A binder to this site on the Blautia sporulation protein YqfC faced a mixed chemical problem. Its strands present hydrophobic side chains next to charged ones, and covering the former risks stripping water from the latter without supplying a polar partner. An antibody Fv was edited against this surface, and each candidate was compared with the best design so far, called the parent. All structures and binding changes were computed predictions, not laboratory measurements.

Target sequence (possibly one domain of the protein): MEKRLNWKDNLVKAAGIPEDLAYGQPVVTVTGHRRAVIQNYRGILLYTSEKLVLRTSHGIVTVCGKDLQILSYCGDEMEITGWIGDIHLG

Starting Fv: VH: QVQLVQSGAEVKKPGSSVKVSCKASGYTFTDYMMHWVRQAPGQGLEWMGWIIPAIDIAQYNEKFKGRVTITADKSTSTAYMELSSLRSEDTAVYYCARIHYGTGYWGQGTTVTVSS VL: DIQMTQSPSSLSASVGDRVTITCKASQNIDDYLAWYQQKPGKAPKSLISSGSTLASGVPSRFSGSGSGTDFTLTISSLQPEDFATYFCQQYRKKPYTFGQGTKVEIK

A model of the two together, with the target as the first chain:
């Protein structure tokens, strides 16, 4: 079996639940420097063109960059665009 | 059932202001952003701005700079759009819309007529 | 601002026809394009996002394609309820601009 395993993969596959939703952990999916999708956050703490700070059940997620824009969001999922320079998982 | 119910039609004189309300129900109001879009008679759609009610942050189309204010009242699940210094070209139907990943819920529209 | 130009401005078609509407952006918008349907006196209805993703409850006869600057909405077999005006919208960069619309009428 070709492996890019993370430690939760086999458990979540057996249950048929998307891995990240089952554990409630924040998920950040980044496409280059221009786009990110952030899931399983609990709230927005700060939003400026240079910084986005999100509360999660597992710490603070901070996105730093330039011209950051929230393109769309629902309760615990958002898409942001702009120039993403740094993502810190607290 | 998601519903957005807007305030009634308005007739206004040039130079005055209008404030349109949009009452949301059927979902958690603070979980989504709310857009405002207008449509002049026989014309296309024009994006005015959006608000994130959870943190009371709004962004605007620069075309309306200084004339539009978008607000939200979390306690009543109601968004507002106020347009000041009205001109005849502001005659339009004004819509609120909750749009996320291709799923859009739109208010019924509020007709604002600006005439002397 | 990013200009969105739709073609054609109007068209006449019969039930069962295949209808193709194009939308061209004045600069690259990746796949940040939505399509809306609007009937007279009604609010717009979302059809497609991200260039090609069908909104919930939209019939599979609707499809979207394209990326970058050139996008197409296709209705594979036109139904009576599909006679309406269709708008594209880019949401890559504020202000989120719309195309001028394409009216699809009964032939």
């Amino acid at each position: 079996m070709e492996k890019r395993l993370n430690w939760k993969d086999n458990l979540v596959k057996a249950a048929g639940i998307p891995e990240d939703l089952a554990y409630g952990q924040p998920v950040v999916t980044v496409t280059g420097h221009r786009r990110a999708v952030i899931q399983n956050y609990r709230g927005i703490l700060l939003y400026t063109s240079e910084k986005l700070v999100l509360r999660t059940s597992h710490g603070i997620v901070t996105v730093c960059g330039k011209d950051l824009q929230i393109l769309s969001y629902c309760g615990d999922e958002m898409e942001i665009t702009g120039w993403i320079g740094d993502i810190h998982l607290g | 059932q998601v519903q957005l119910v807007q305030s009634g039609a308005e007739v206004k004189k040039p130079g005055s202001s209008v404030k349109v309300s949009c009452k949301a129900s059927g979902y958690t109001f603070t979980d989504y952003m709310m857009h405002w879009v207008r449509q002049a008679p026989g014309q296309g759609l024009e994006w005015m701005g959006w608000i994130i009610p959870a943190i009371d942050i709004a962004q605007y189309n620069e075309k309306f700079k200084g004339r539009v204010t978008i607000t939200a009242d979390k306690s009543t699940s109601t968004a507002y759009m106020e347009l000041s210094s009205l001109r005849s070209e502001d005659t339009a139907v004004y819509y609120c819309a909750r749009i996320h990943y291709g799923t859009g819920y739109w208010g019924q529209g509020t007709t604002v007529t600006v005439s002397s | 601002d990013i200009q969105m130009t739709q073609s054609p401005s109007s068209l006449s078609a019969s039930v069962g026809d295949r209808v193709t509407i194009t939308c061209k952006a004045s600069q690259n918008i990746d796949d940040y394009l939505a399509w809306y349907q609007q009937k007279p006196g009604k609010a717009p209805k979302s059809l497609i996002s991200s260039g090609s993703t069908l909104a919930s409850g939209v019939p599979s006869r609707f499809s979207g394609s394209g990326s970058g600057t050139d996008f197409t909405l296709t209705i594979s077999s036109l139904q009576p309820e599909d006679f309406a005006t269709y708008f594209c919208q880019q949401y890559r960069k504020k202000p989120y601009t719309f195309g001028q619309g394409t009216k699809v009428e009964i032939k």

Numbering runs sequentially along each chain and follows no antibody scheme. Binder residues are labelled heavy or light, and all others belong to the target.

## Candidate 1

Heavy Asp31Val with light Asp30Gly was predicted to be severely damaging. In the parent, heavy Asp31 lay against target Gly75, sharing a backbone hydrogen bond, and light Asp30 formed a salt bridge with Arg34. The candidate could not be placed reliably on the target, so neither edit could be singled out.

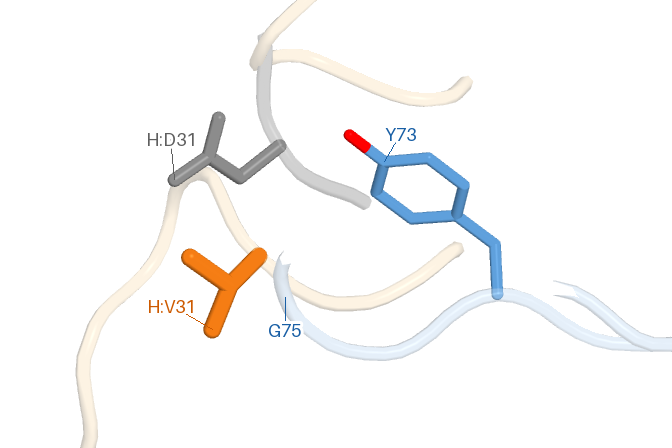
Heavy Asp31Val is shown with the old side chain in gray, the new one in orange, and target Tyr73 and Gly75 in blue. These views use one predicted model apiece and draw its polar contacts as dashes; only those that persist from model to model count as bonds in the text.

## Candidate 2

With heavy Tyr101Ala, light Asp30Asn and light Tyr32Ile, computed binding fell steeply. Heavy Tyr101 had hydrogen-bonded to target Glu77, and light Tyr32 to Arg35 and Glu79. No dependable pose emerged, but removing both rings and their hydroxyls plausibly left this charged patch poorly matched.

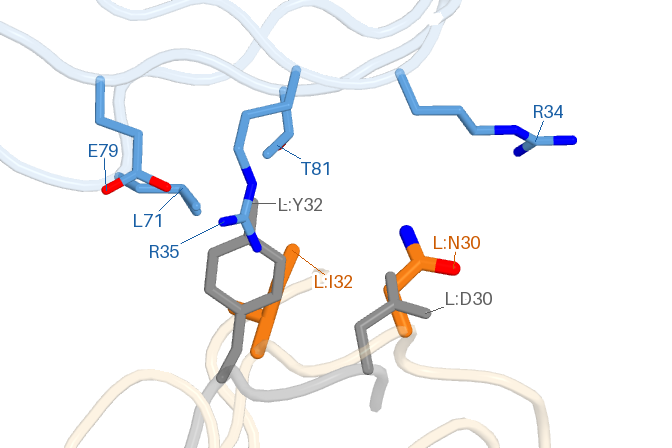
Light Tyr32Ile and Asp30Asn appear with target Arg34, Arg35, Leu71 and Glu79.

## Candidate 3

Light Arg92Lys was predicted to be tolerated, with essentially no change, and the parent was kept. The arginine had sat near the like charge of target Arg34, whereas the lysine made no lasting contact. Heavy Tyr101 gained a hydrogen bond to Glu79, while light Asp30 lost its salt bridge, suggesting that the bridge was dispensable.

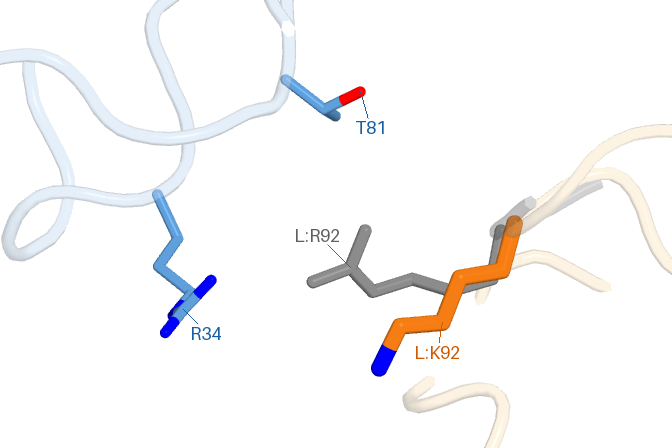
Light Arg92Lys is drawn with target Arg34 and Thr81.

## Candidate 4

The predicted effect of heavy Ala54Tyr, heavy Ile55Thr and light Arg92Lys was negative. The new tyrosine only grazed target Arg42 and Tyr73, the threonine still met Ile44, and the lysine remained near Arg34. Hydrogen bonds from the heavy chain to Ser72 and Tyr73 were lost, which may have outweighed gains elsewhere.

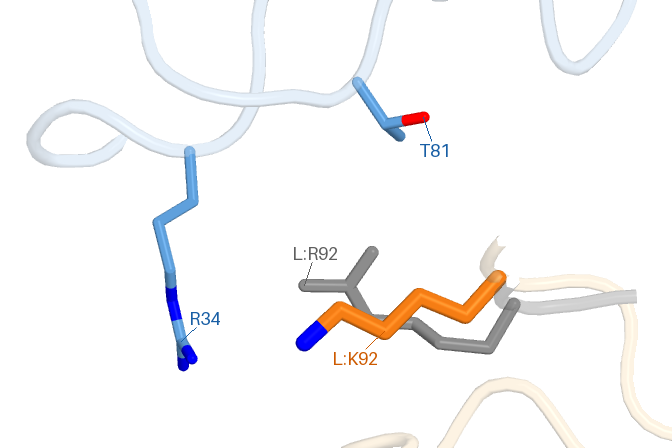
Light Arg92Lys in this candidate is shown with target Arg34 and Thr81.

## Candidate 5

Heavy Ile52Leu, light Arg92Tyr and light Lys94Tyr raised computed binding, and all three were carried forward. Light Lys94 had only brushed target Gln69, but the tyrosine lay along Gln69, Ile70 and Leu71 and hydrogen-bonded to the strand's backbone. Light Tyr92 exchanged a like-charge approach to Arg34 for packing and a backbone hydrogen bond with Arg35. Heavy Leu52 kept contact with Tyr73 but left Ile70. The tyrosines seemed the likelier source of the gain, although no edit was isolated.

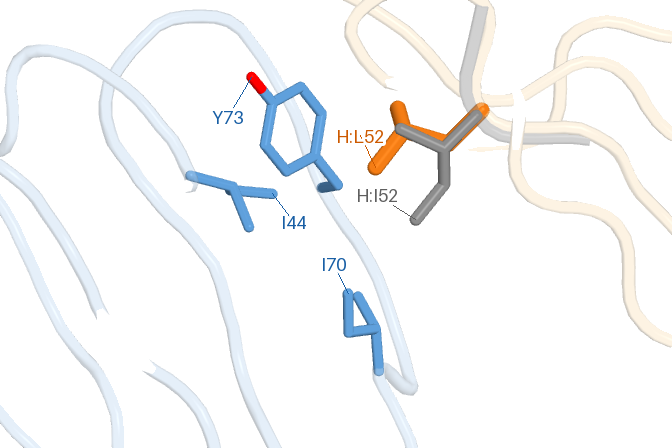
Heavy Ile52Leu appears with target Ile44, Ile70 and Tyr73.

## Candidate 6

Heavy Ala54Val and heavy His100Tyr were together predicted to stabilize the complex, giving a new parent. Valine rested on target Tyr73, which alanine had scarcely reached. The tyrosine covered Ser72, Tyr73 and Cys74 as histidine had, but hydrogen-bonded to Glu77 instead of Ser72 and the Glu2 backbone. Either fuller nonpolar contact or the new polar pairing could have helped.

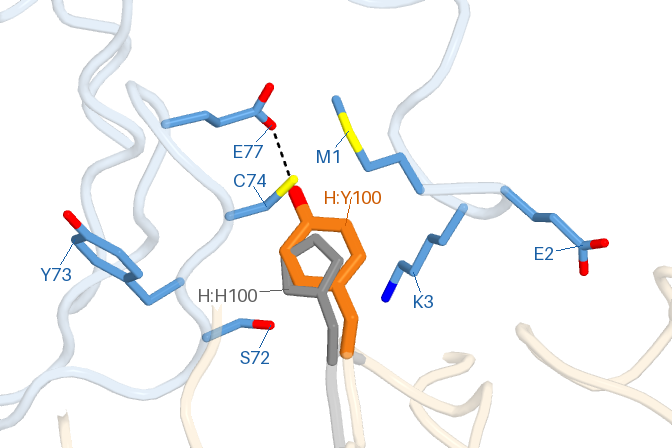
Heavy His100Tyr is drawn with target Glu2, Ser72, Tyr73, Cys74 and Glu77.

## Candidate 7

Heavy Tyr32Trp with light Leu54Tyr made the Fv less likely to bind, by the model. Tryptophan touched target Cys74 just as tyrosine had, and light position 54 had no persistent contact before or after. The contacts did not explain the decline.

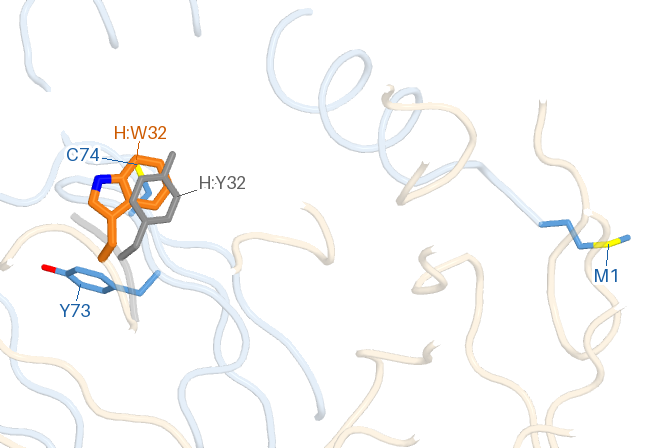
Heavy Tyr32Trp is shown with target Met1, Tyr73 and Cys74.

## Candidate 8

Heavy Asp31Ile and light Lys93Ser were predicted to destabilize the complex greatly. Isoleucine kept the backbone bond to target Gly75 and also reached Pro18 and Leu21, while serine gave up the lysine's marginal contact with Arg35 and Leu71. The pose shifted, and heavy Val54 came off Tyr73 and heavy Tyr101 off Arg4. The added hydrophobic contact may have favored a poorer overall fit.

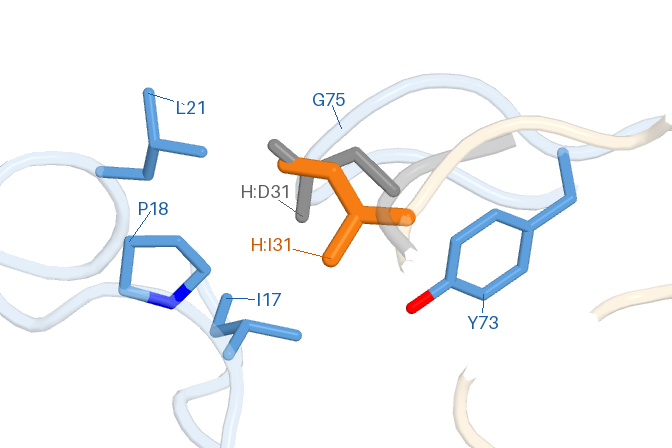
Heavy Asp31Ile appears with target Pro18, Leu21 and Gly75, with the old binder overlaid on the new pose.

## Candidate 9

After light Ser49Ala and light Tyr94Glu, computed binding dropped sharply. The framework serine had only skimmed target Glu2, whereas the tyrosine had covered Gln69 through Leu71. A carboxylate would probably suit that largely nonpolar stretch badly, but the model offered no reliable pose to support this reading.

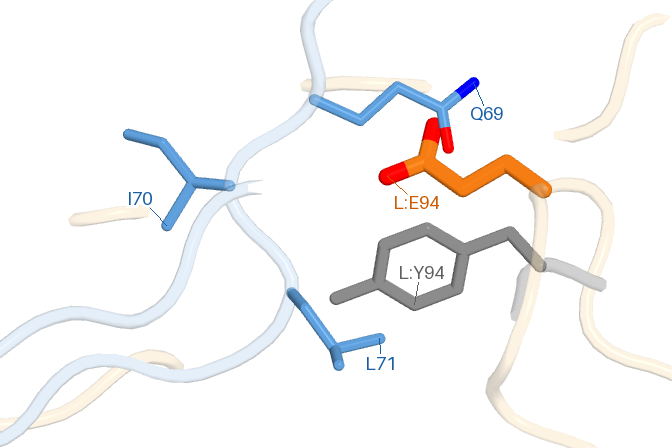
Light Tyr94Glu is drawn with target Gln69, Ile70 and Leu71.

## Candidate 10

Heavy Ile57Val alone was predicted to be advantageous and was carried into the parent. Valine, shorter by one carbon, preserved the contact with target Tyr47, and heavy Met33 regained contact with Ser72. The smaller side chain may have let neighboring residues settle better.

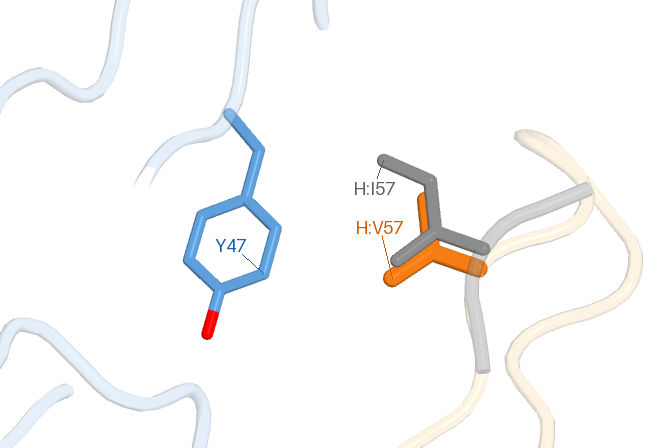
Heavy Ile57Val is shown with target Tyr47.

## Candidate 11

Combining heavy Tyr100Glu, heavy Tyr101Trp and light Tyr32Trp had a strongly negative predicted effect. These tyrosines had covered target Leu71 through Cys74 and hydrogen-bonded to Glu79 and the Arg4 backbone. The candidate's placement was uncertain. An acid near Glu77 and Glu79, or bulkier rings lacking hydroxyls, could have been responsible.

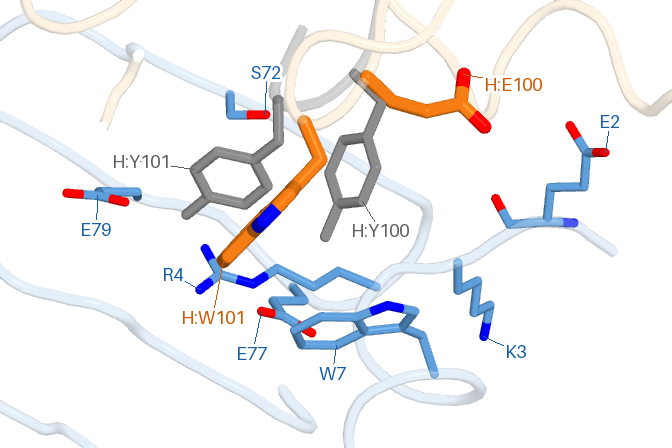
Heavy Tyr101Trp and Tyr100Glu, overlaid on the parent's pose, appear with target Arg4, Ser72, Glu77 and Glu79.

## Candidate 12

Light Tyr32Gln lowered computed binding. Tyrosine had lain against target Leu71 and Glu79 and hydrogen-bonded to the latter, while glutamine offered only a hydrogen bond to Arg35. This isolated edit suggested that a flexible polar group could not replace a ring that both packs and positions a hydroxyl.

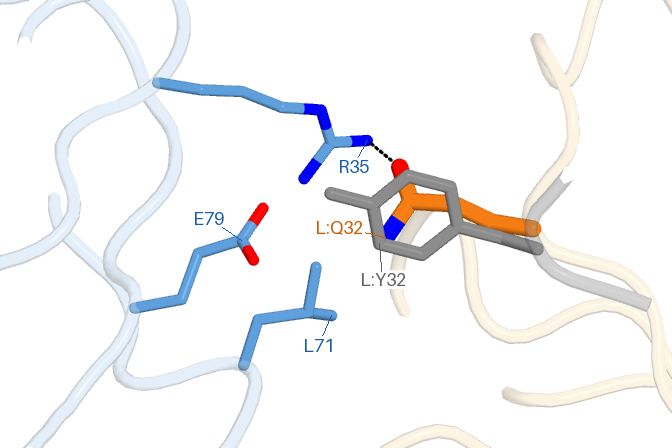
Light Tyr32Gln is drawn with target Arg35, Leu71 and Glu79.

## Candidate 13

Heavy Asp31Gly with light Tyr96His was predicted to be damaging. Glycine retained the backbone bond to target Gly75 but lost the packing against it and Met1. The shorter histidine hardly reached Leu71, whose backbone the tyrosine had hydrogen-bonded. Either loss could have mattered.

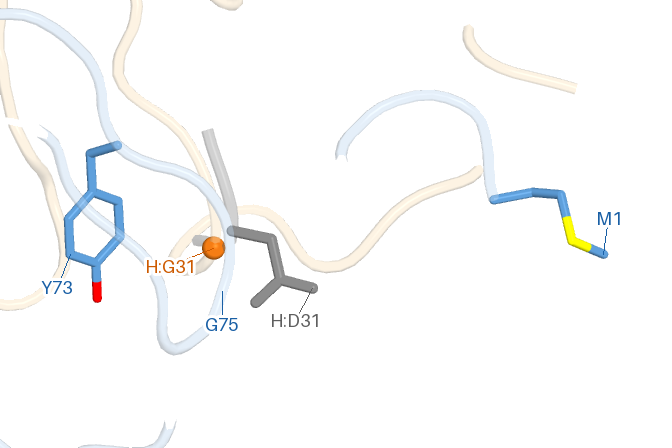
Heavy Asp31Gly is shown with target Met1, Tyr73 and Gly75.

## Candidate 14

The heavy chain edits Asp31Tyr, Tyr32Phe and Val54Tyr left the Fv less likely to bind, by the model. Heavy Tyr31 held target Gly75 but not Met1, and heavy Phe32, lacking a hydroxyl, lost the bond to the Glu2 backbone. Heavy Tyr54 met Gly43 and Ile44 instead of Tyr73. As in candidate 4, a ring there seemed ill suited to Tyr73, although it was never tested alone.

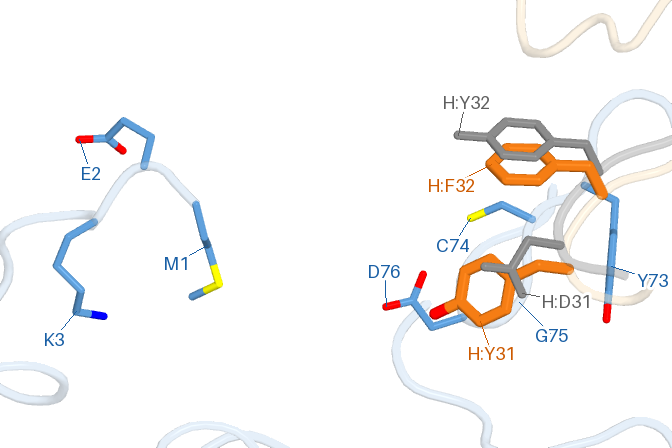
Heavy Asp31Tyr and Tyr32Phe appear with target Met1, Glu2, Cys74 and Gly75.

## Candidate 15

Heavy Leu52Trp was predicted to destabilize the complex severely. Leucine had contacted only target Tyr73, whereas tryptophan also reached Ile44, Tyr47, Ile70 and Met78. However, heavy Met33 lost Ile70 and heavy Ile55 lost Tyr47. The indole probably crowded its neighbors off a patch that they already fitted.

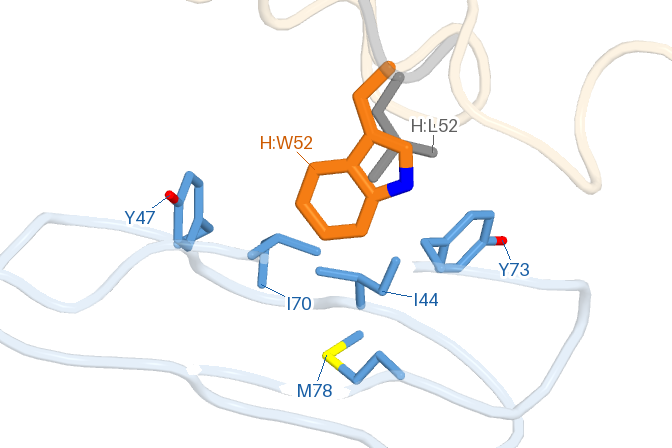
Heavy Leu52Trp is drawn with target Ile44, Tyr47, Ile70, Tyr73 and Met78.

## Candidate 16

With heavy Asp31Glu and heavy Tyr105Arg, computed binding went down. Glutamate kept the contacts with target Gly75 but not Met1. Heavy Tyr105 had hydrogen-bonded to Glu2, and arginine, despite its complementary charge, found no stable partner. A looser hold on the target's N-terminal end was one possible cause.

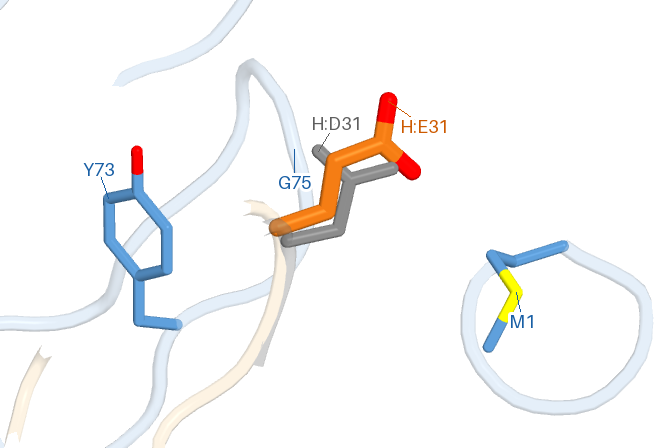
Heavy Asp31Glu is shown with target Met1, Tyr73 and Gly75.

## Candidate 17

Heavy Tyr100His and light Tyr94Lys, both returns to starting residues, were predicted to be highly damaging. Histidine hydrogen-bonded to target Ser72 and touched Cys74 but lost Tyr73 and the Arg4 backbone. Lysine relinquished Ile70 and Leu71, and light Tyr92 also left Arg35. The result supported the value of the two replaced tyrosines without separating their contributions.

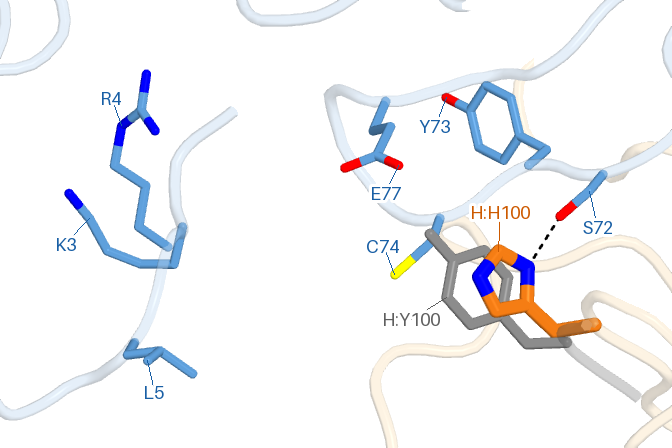
Heavy Tyr100His appears with target Arg4, Ser72, Tyr73 and Cys74.

## The resulting design

Candidate 10 was the best overall, with computed binding far above the start and a confidently predicted interface. It carried heavy Ile52Leu, Ala54Val, Ile57Val and His100Tyr, together with light Arg92Tyr and Lys94Tyr.

Final Fv: VH: QVQLVQSGAEVKKPGSSVKVSCKASGYTFTDYMMHWVRQAPGQGLEWMGWILPVIDVAQYNEKFKGRVTITADKSTSTAYMELSSLRSEDTAVYYCARIYYGTGYWGQGTTVTVSS VL: DIQMTQSPSSLSASVGDRVTITCKASQNIDDYLAWYQQKPGKAPKSLISSGSTLASGVPSRFSGSGSGTDFTLTISSLQPEDFATYFCQQYYKYPYTFGQGTKVEIK

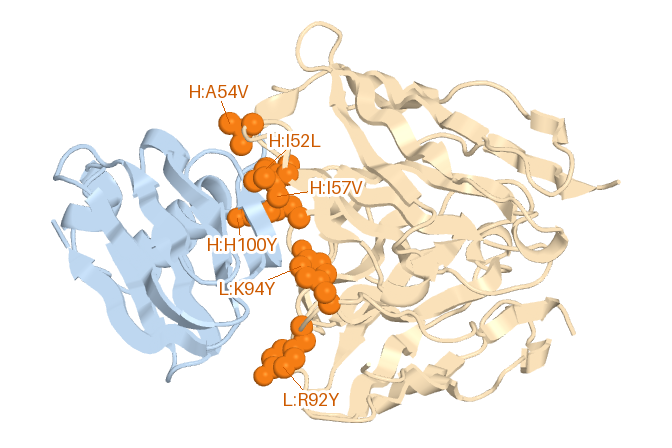
The whole final complex is shown with the target in pale blue, the binder in pale orange, and side chains that differ from the start as orange spheres.

The predictions favored tyrosines along the target strand from Gln69 to Cys74, where one residue could both cover side chains and hydrogen-bond to backbone or nearby Glu79. Light 32 and 94 and heavy 100 and 101 carried this part of the interface, although only light 32 was edited alone. Further tyrosines at light 92, light 96 and heavy 105 engaged Arg35, the Leu71 backbone and Glu2, respectively.

Against Ile44, Tyr47 and Tyr73, the model preferred modest aliphatic side chains: heavy Leu52, Val54, Ile55 and Val57. Heavy Asp31 was best left beside Gly75, with the caveat that every replacement came with other edits.

The predictions argued most directly against tryptophan at heavy 52, despite its broader contact, and glutamine at light 32. Combined edits also counselled against tyrosine at heavy 54 and against trading interface tyrosines for charged residues, even where the target offered an opposite charge.